Side-chain changes in a minibinder against a eukaryotic DNA topoisomerase

The target is a eukaryotic DNA topoisomerase, possibly a single domain of it, with this sequence: MAVIKAINVAEKPSVAKELANILGGGNSRRRQGRSQYNPIFEFDNCSMMGQSVNMKITSVTGHLMELEFAEPYGKKWGACQPIELFTAPLIRYVKDDKKDLERQLVDEARGCQWLVLWLDCDREGENIAYEVIEVCKRRNRNIRILRARFSALIPRDILNSVQNLVPPNEHQAKAVEARQEIDLRLGSAFTRFQTMRLQVSSGFSLIRFLHGER

The site is a mostly helical surface, paired with a 64-residue minibinder whose starting sequence is: SFLKKLLKLMMKLFKKYQKVFEESEGSDDYFKDVMKKLMKKFKKLYKDAMENGDDGIDKHFGDN

Backbone model:
């Protein structure tokens, strides 16, 4: 009979370690993952949702992904008119310093039936959770997604949480993404408006501005 | 004018995400926050235009 294997992802390494201590009862094995900063804790026969689950616990270290304008609308000043940034295509990509962690999450999720998100229980935590979901589903399309809700990182709350897992809140995650997109577009466009306006007013030329690009 | 075009694009961007905020439980603060930020940016741009003339903004930011 196939045993349920769950990958559990915490917001940071210290939370993953504490979860392993609480849920594993001191029987967890620690191993180095592909990311040197995000160890993996393993133990078997955890009671989760009333079922016996073999556990993997690891973590992220903040956001995996960054939102940026697609080329040619990137960081290059003067590559486009500021008003174009209201409609310019955006990309979300895994940050360079998170590529080892991305690979670790993909690889460790591959054989799991469940992904359990242990991010902080706020809108930013839900947004990070959806970054983790996207990565973990890349090579395990049908993995079941579960969300742990907890108030404090103490045994009572954590042991209760594993029996009462819920679906993640996609609407809250999308609202955070929408806020991030609006902030990026408005911030970049208005900064360019103001820079180009000051450039003309102070005798600063558009050509000098373009040549000042990285 | 450039300010009218800017306002239209800002409203279009906001309308695009209005449903996203409405579908989010407890999203009134997010929606209000987005509106406040949008209006703050527009007010600043409008104030700058009034100080430098409407033609100044259209003329200078129309170049590529």

Most of the site lies between target H171 and V200, with additions from I83, F86 and R123. It mixes nonpolar side chains (I182, L186, F190, F193) with charged ones (E181, D183, R197). The binder meets it with two helices and adjoining loops. Each variant alters the incumbent, the best binder so far, and is compared with it. Every structure and effect reported here is computed, not measured.

L6F+V20Q alters two positions in binder helix 1, where L6 rests against target F86 and F190, and V20 against target K174. The variant is strongly disfavored by the calculation and is dropped. It cannot be placed reliably on the target. Crowding by the larger ring or a poorer fit of polar glutamine could be responsible.

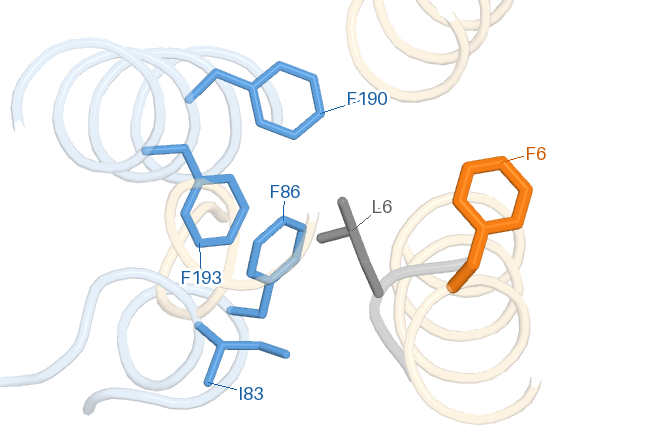
L6F is overlaid on the incumbent's pose near target I83, F86, F190 and F193, with the old side chain gray, the new one orange and target residues blue. Each close-up shows one of several predicted models, with close polar atoms joined by dashes; the text goes by what most predictions agree on, which may be fewer bonds.

K44N replaces a helix 2 lysine that has no consistent partner on the target. Predicted affinity is essentially unchanged, and the incumbent stays. Asparagine finds no partner either, which probably explains the indifference, although binder L13 gains a contact with target F86.

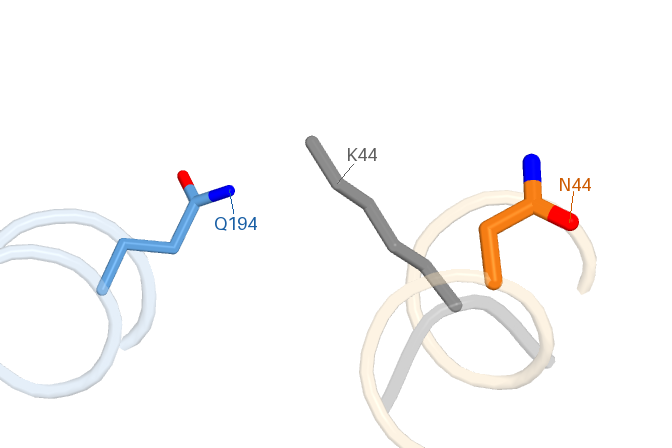
K44N is shown with target Q194.

S24V+E25R changes the loop between the binder helices. S24 grazes target H171, Q172 and A175, while E25 lies at the fringe of target R123, N169 and Q172. The modelled interface deteriorates, and the pair is set aside. No dependable binding arrangement emerges. Branched valine may fit poorly, or the new arginine may be repelled by target R123.

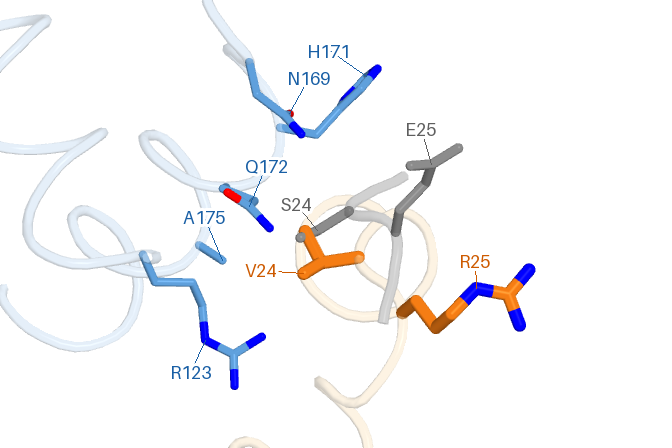
S24V+E25R is shown with target R123, N169, H171, Q172 and A175.

In Y17I+K41L, helix 1 gives up a tyrosine that touches target A178, E181 and I182 and hydrogen-bonds to E181, and helix 2 gives up a lysine lying against target F190. Predicted affinity is much lower, so the starting design remains the incumbent. The variant's placement is uncertain. Isoleucine cannot offer E181 a polar partner, a plausible cause, though K41L may contribute.

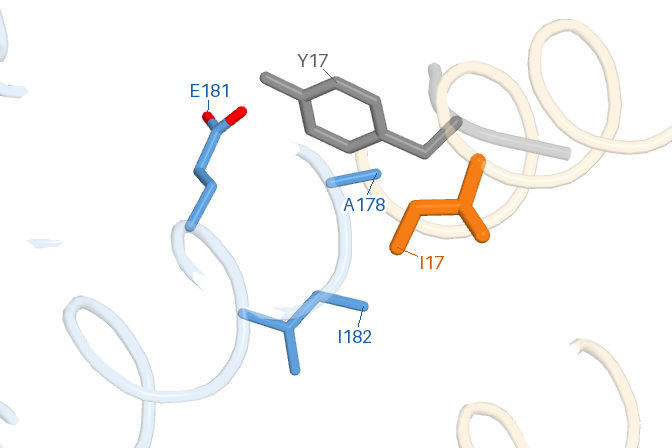
Y17I is shown with target A178, E181 and I182.

Y30L exchanges a helix 2 tyrosine that leans on target R123 and A175. The calculation has no clear preference, and tyrosine is retained. Leucine keeps both contacts while the binder shifts: its D29 forms a salt bridge with target R123, its K37 nears the like-charged target R179, and its L6 leaves target F190. These gains and losses may cancel.

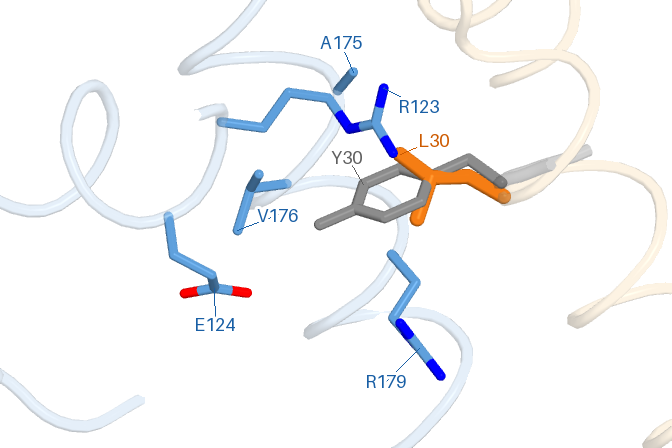
Y30L is shown with target R123, E124, A175, V176 and R179.

F21I+E25K replaces a helix 1 ring seated against target A175, A178 and I182, and reverses the charge of the loop glutamate near target R123, N169 and Q172. The pair is expected to reduce affinity sharply and is not kept. With no reliable complex to inspect, the cause is tentative: isoleucine may not fill the ring's space, and lysine puts positive charge near R123, as the earlier arginine could.

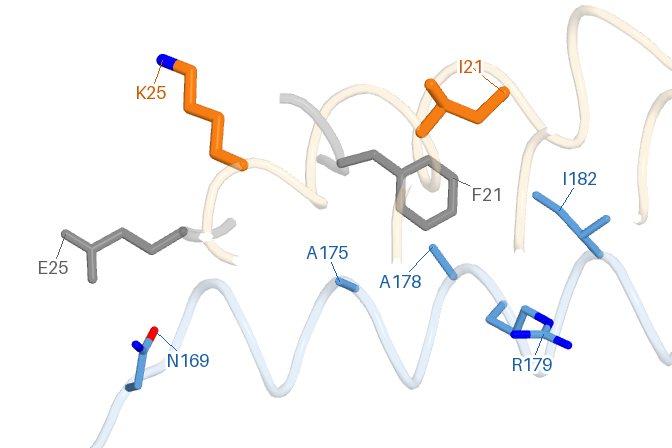
F21I+E25K is overlaid on the incumbent's pose with target N169, A175, A178, R179 and I182.

D48W puts a large aromatic group in helix 2, where aspartate only brushes target Q194 and R197. The modelled interface is about as good as before, and the incumbent stands. Tryptophan lies against R197, but added packing at this edge apparently counts for little.

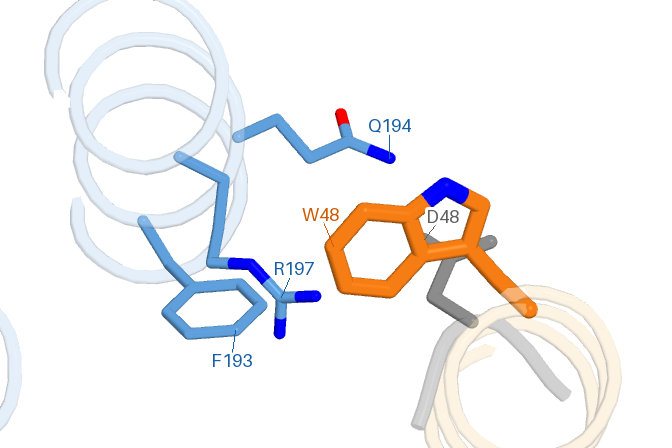
D48W is shown with target F193, Q194 and R197.

S24A+H60Y alters the loop serine that skims target H171, Q172 and A175, along with a histidine in the binder's tail that touches target V200. The variant is favored by the calculation and becomes the incumbent. A24 settles against H171 and Q172, and Y60 reaches target M196 as well as V200. Hydrogen bonds also appear from the binder's E25 backbone to target Q172 and from binder S27 to target R123. Small alanine may let the loop sit closer, and tyrosine may cover more nonpolar surface, but their shares cannot be separated.

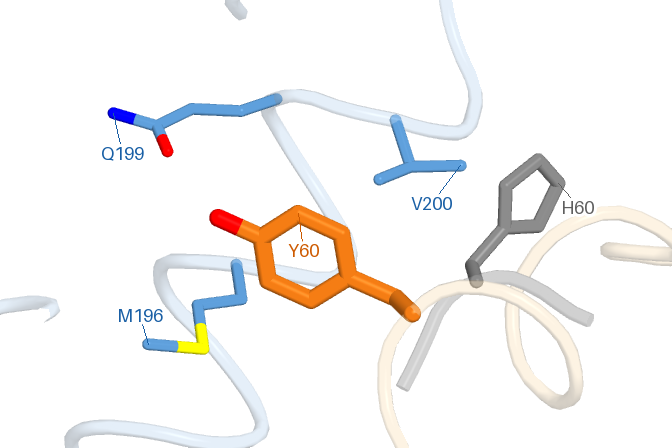
H60Y is shown with target M196, Q199 and V200.

Y17R+Y60D+F61L replaces the tyrosine hydrogen-bonded to target E181 and two tail aromatics: Y60, on target M196 and V200, and F61, on target P82, F193 and M196. Predicted affinity is much higher, and all three changes carry forward. R17 forms a salt bridge with E181 while still touching target I182. D60 has no lasting contact, and L61 only grazes V200. Since the tail loses packing, the charge pair is an attractive explanation, although this variant does not isolate it.

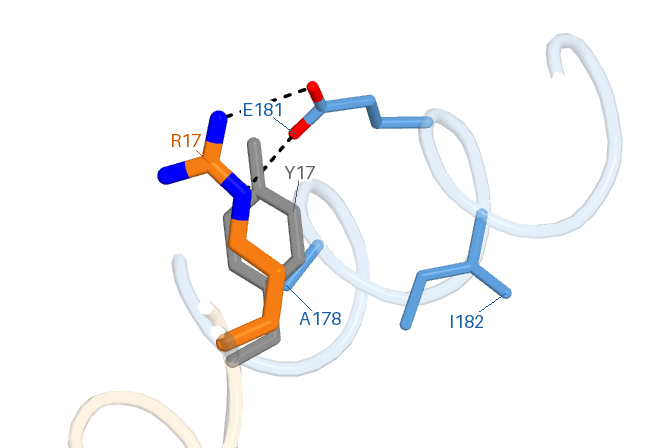
Y17R is shown with target A178, E181 and I182.

R17Y alone restores tyrosine in place of the arginine that engages target E181 and I182. The modelled interface deteriorates greatly, so arginine stays. Tyrosine recovers its earlier contacts, binder K16 pairs with E181, and binder S27 hydrogen-bonds to target Q172. However, binder F2, L6 and M10 lose contact with target P82, F190 and L186, respectively. Arginine itself therefore matters in this background, perhaps because its long, flexible side chain satisfies E181 while letting the rest of helix 1 seat closely.

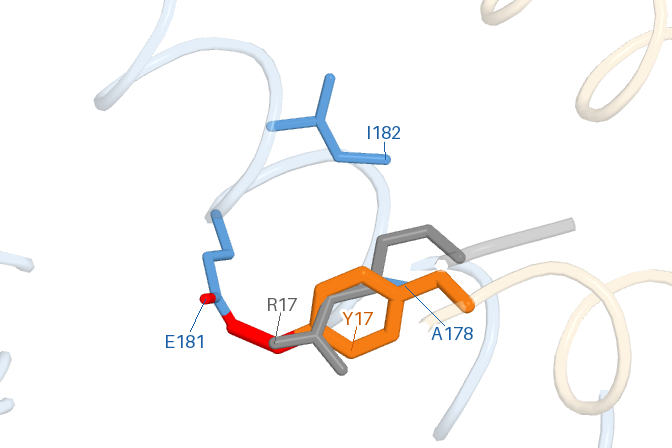
R17Y is shown with target A178, E181 and I182.

L38Y enlarges a helix 2 leucine that contacts target I182 and L186. The change is expected to enhance affinity and joins the incumbent. Tyrosine keeps both contacts, extends to target D183 and F190, and hydrogen-bonds to D183. A side chain with a nonpolar body and a polar tip seems to suit this border between hydrophobic and charged surface.

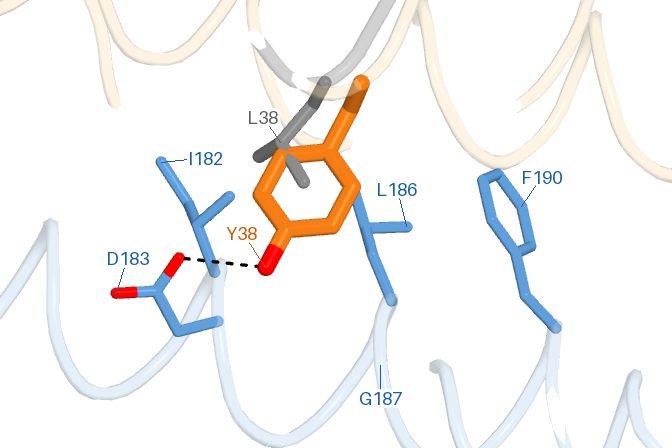
L38Y is shown with target I182, D183, L186, G187 and F190.

Y38E+D48G+D58T replaces that tyrosine, with its contacts to target I182, D183, L186 and F190, and two binder aspartates: D48, marginally touching target R197, and D58, unengaged in the tail. Predicted affinity stays about level, and the incumbent is kept. E38 still lies against I182 and L186 but brings its charge close to D183. Binder K37 loses its salt bridge to D183, binder Y30 leaves target V176, and binder R17 nears target R185. The contacts do not explain the neutral result, which cautions against treating the tyrosine's hydrogen bond as essential.

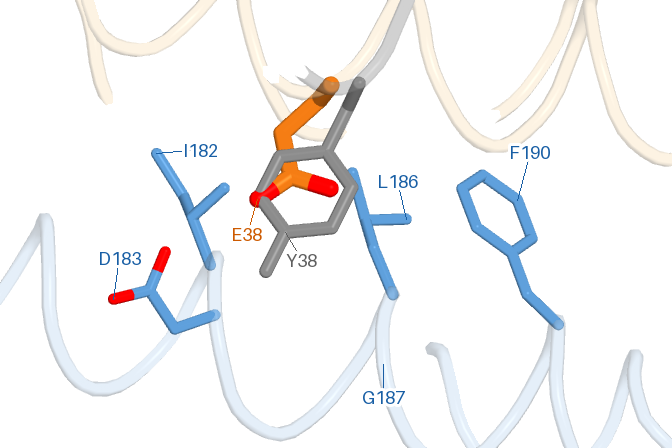
Y38E is shown with target I182, D183, L186, G187 and F190.

V20W+G26L+L45M spans both helices and their connecting loop. V20 touches target K174 and A178, the G26 backbone hydrogen-bonds to target R123, and L45 sits against target F190, F193 and Q194. The combination is disfavored by the calculation and is discarded. W20 and M45 keep the same partners, whereas L26 trades the hydrogen bond for packing against R123. Binder A24 and E25 lose their contacts with target Q172, and binder K5 leaves target I83. Added bulk in or near the loop may displace it, though no single change can be blamed.

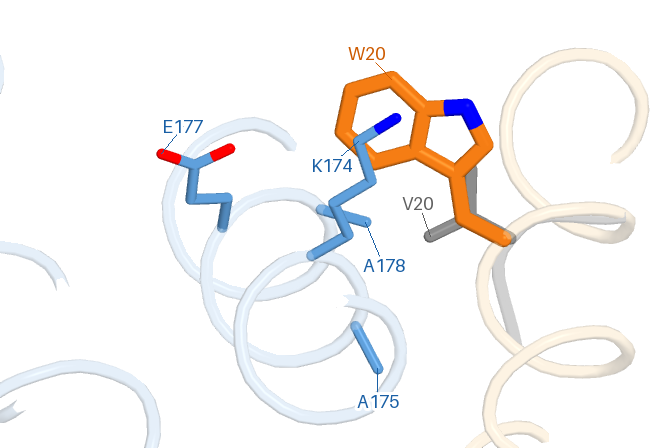
V20W is shown with target K174, A175, E177 and A178.

E23K reverses a charge at the end of helix 1, beside target H171. The calculation rates the two designs about equally, and glutamate remains. Lysine makes the same contact, suggesting that it depends little on charge.

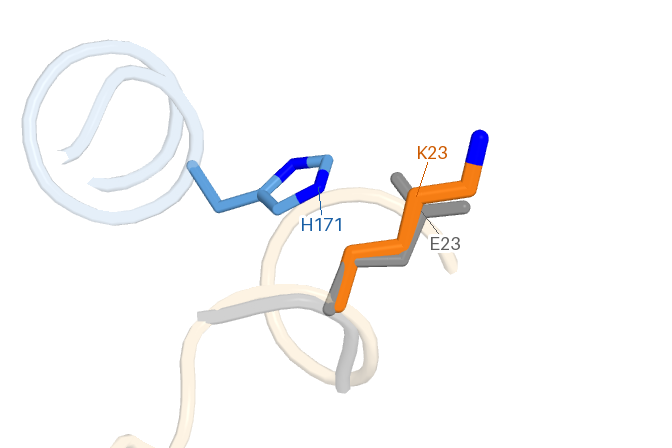
E23K is shown with target H171.

M10W+L45V+D54E alters the methionine on target L186, the leucine on target F190, F193 and Q194, and a tail aspartate that both lies against and forms a salt bridge with target R197. Predicted affinity is lower, and the incumbent is unchanged. W10 still meets L186, E54 keeps only the salt bridge, and V45 reaches only F193. Valine's shorter reach is a plausible cause, but the other changes may share in the effect.

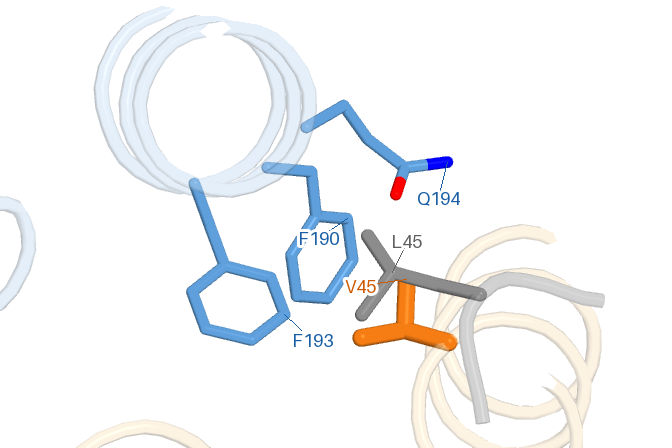
L45V is shown with target F190, F193 and Q194.

The best design overall carries Y17R+S24A+L38Y+H60D+F61L relative to the start, with much higher predicted affinity and a confidently modelled interface. Its sequence is: SFLKKLLKLMMKLFKKRQKVFEEAEGSDDYFKDVMKKYMKKFKKLYKDAMENGDDGIDKDLGDN

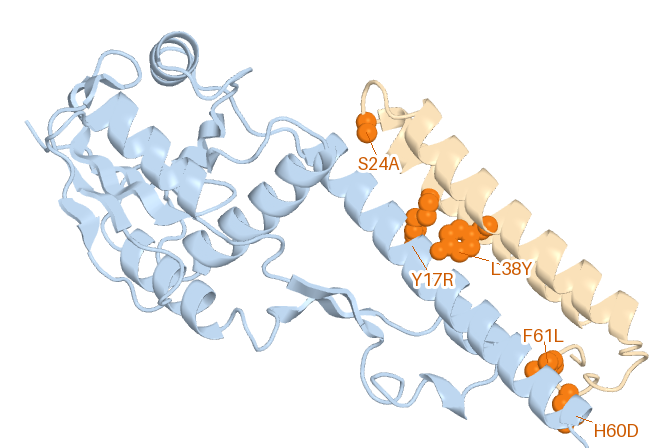
The final complex shows the target in pale blue and the binder in pale orange, with side chains that differ from the start as orange spheres.

Against this target, the predictions favor a continuous hydrophobic face. Binder F2, L3, L6 and L9 cover target I83, F86, F190 and F193. Binder M10, L13, F14 and F21 follow the target helix from A175 to L186, while binder F42 and L45 meet target F190 from helix 2. Beside this face, the clearest preference is for arginine at binder position 17, opposite target E181. Tyrosine is favored over leucine at position 38, near target D183, although glutamate is tolerated in one combination. Small residues at binder positions 24 and 26 accompany a loop that hydrogen-bonds to target Q172 and R123. Binder positions 23, 30, 44 and 48 accept the replacements tried with little predicted effect.

The predictions argue against returning to tyrosine at binder position 17. On the less certain evidence of combined changes, they also discourage isoleucine at 17 or 21, positive charge at 25, added bulk at 6, 10, 20, 24 or 26, and replacing the leucine at 45.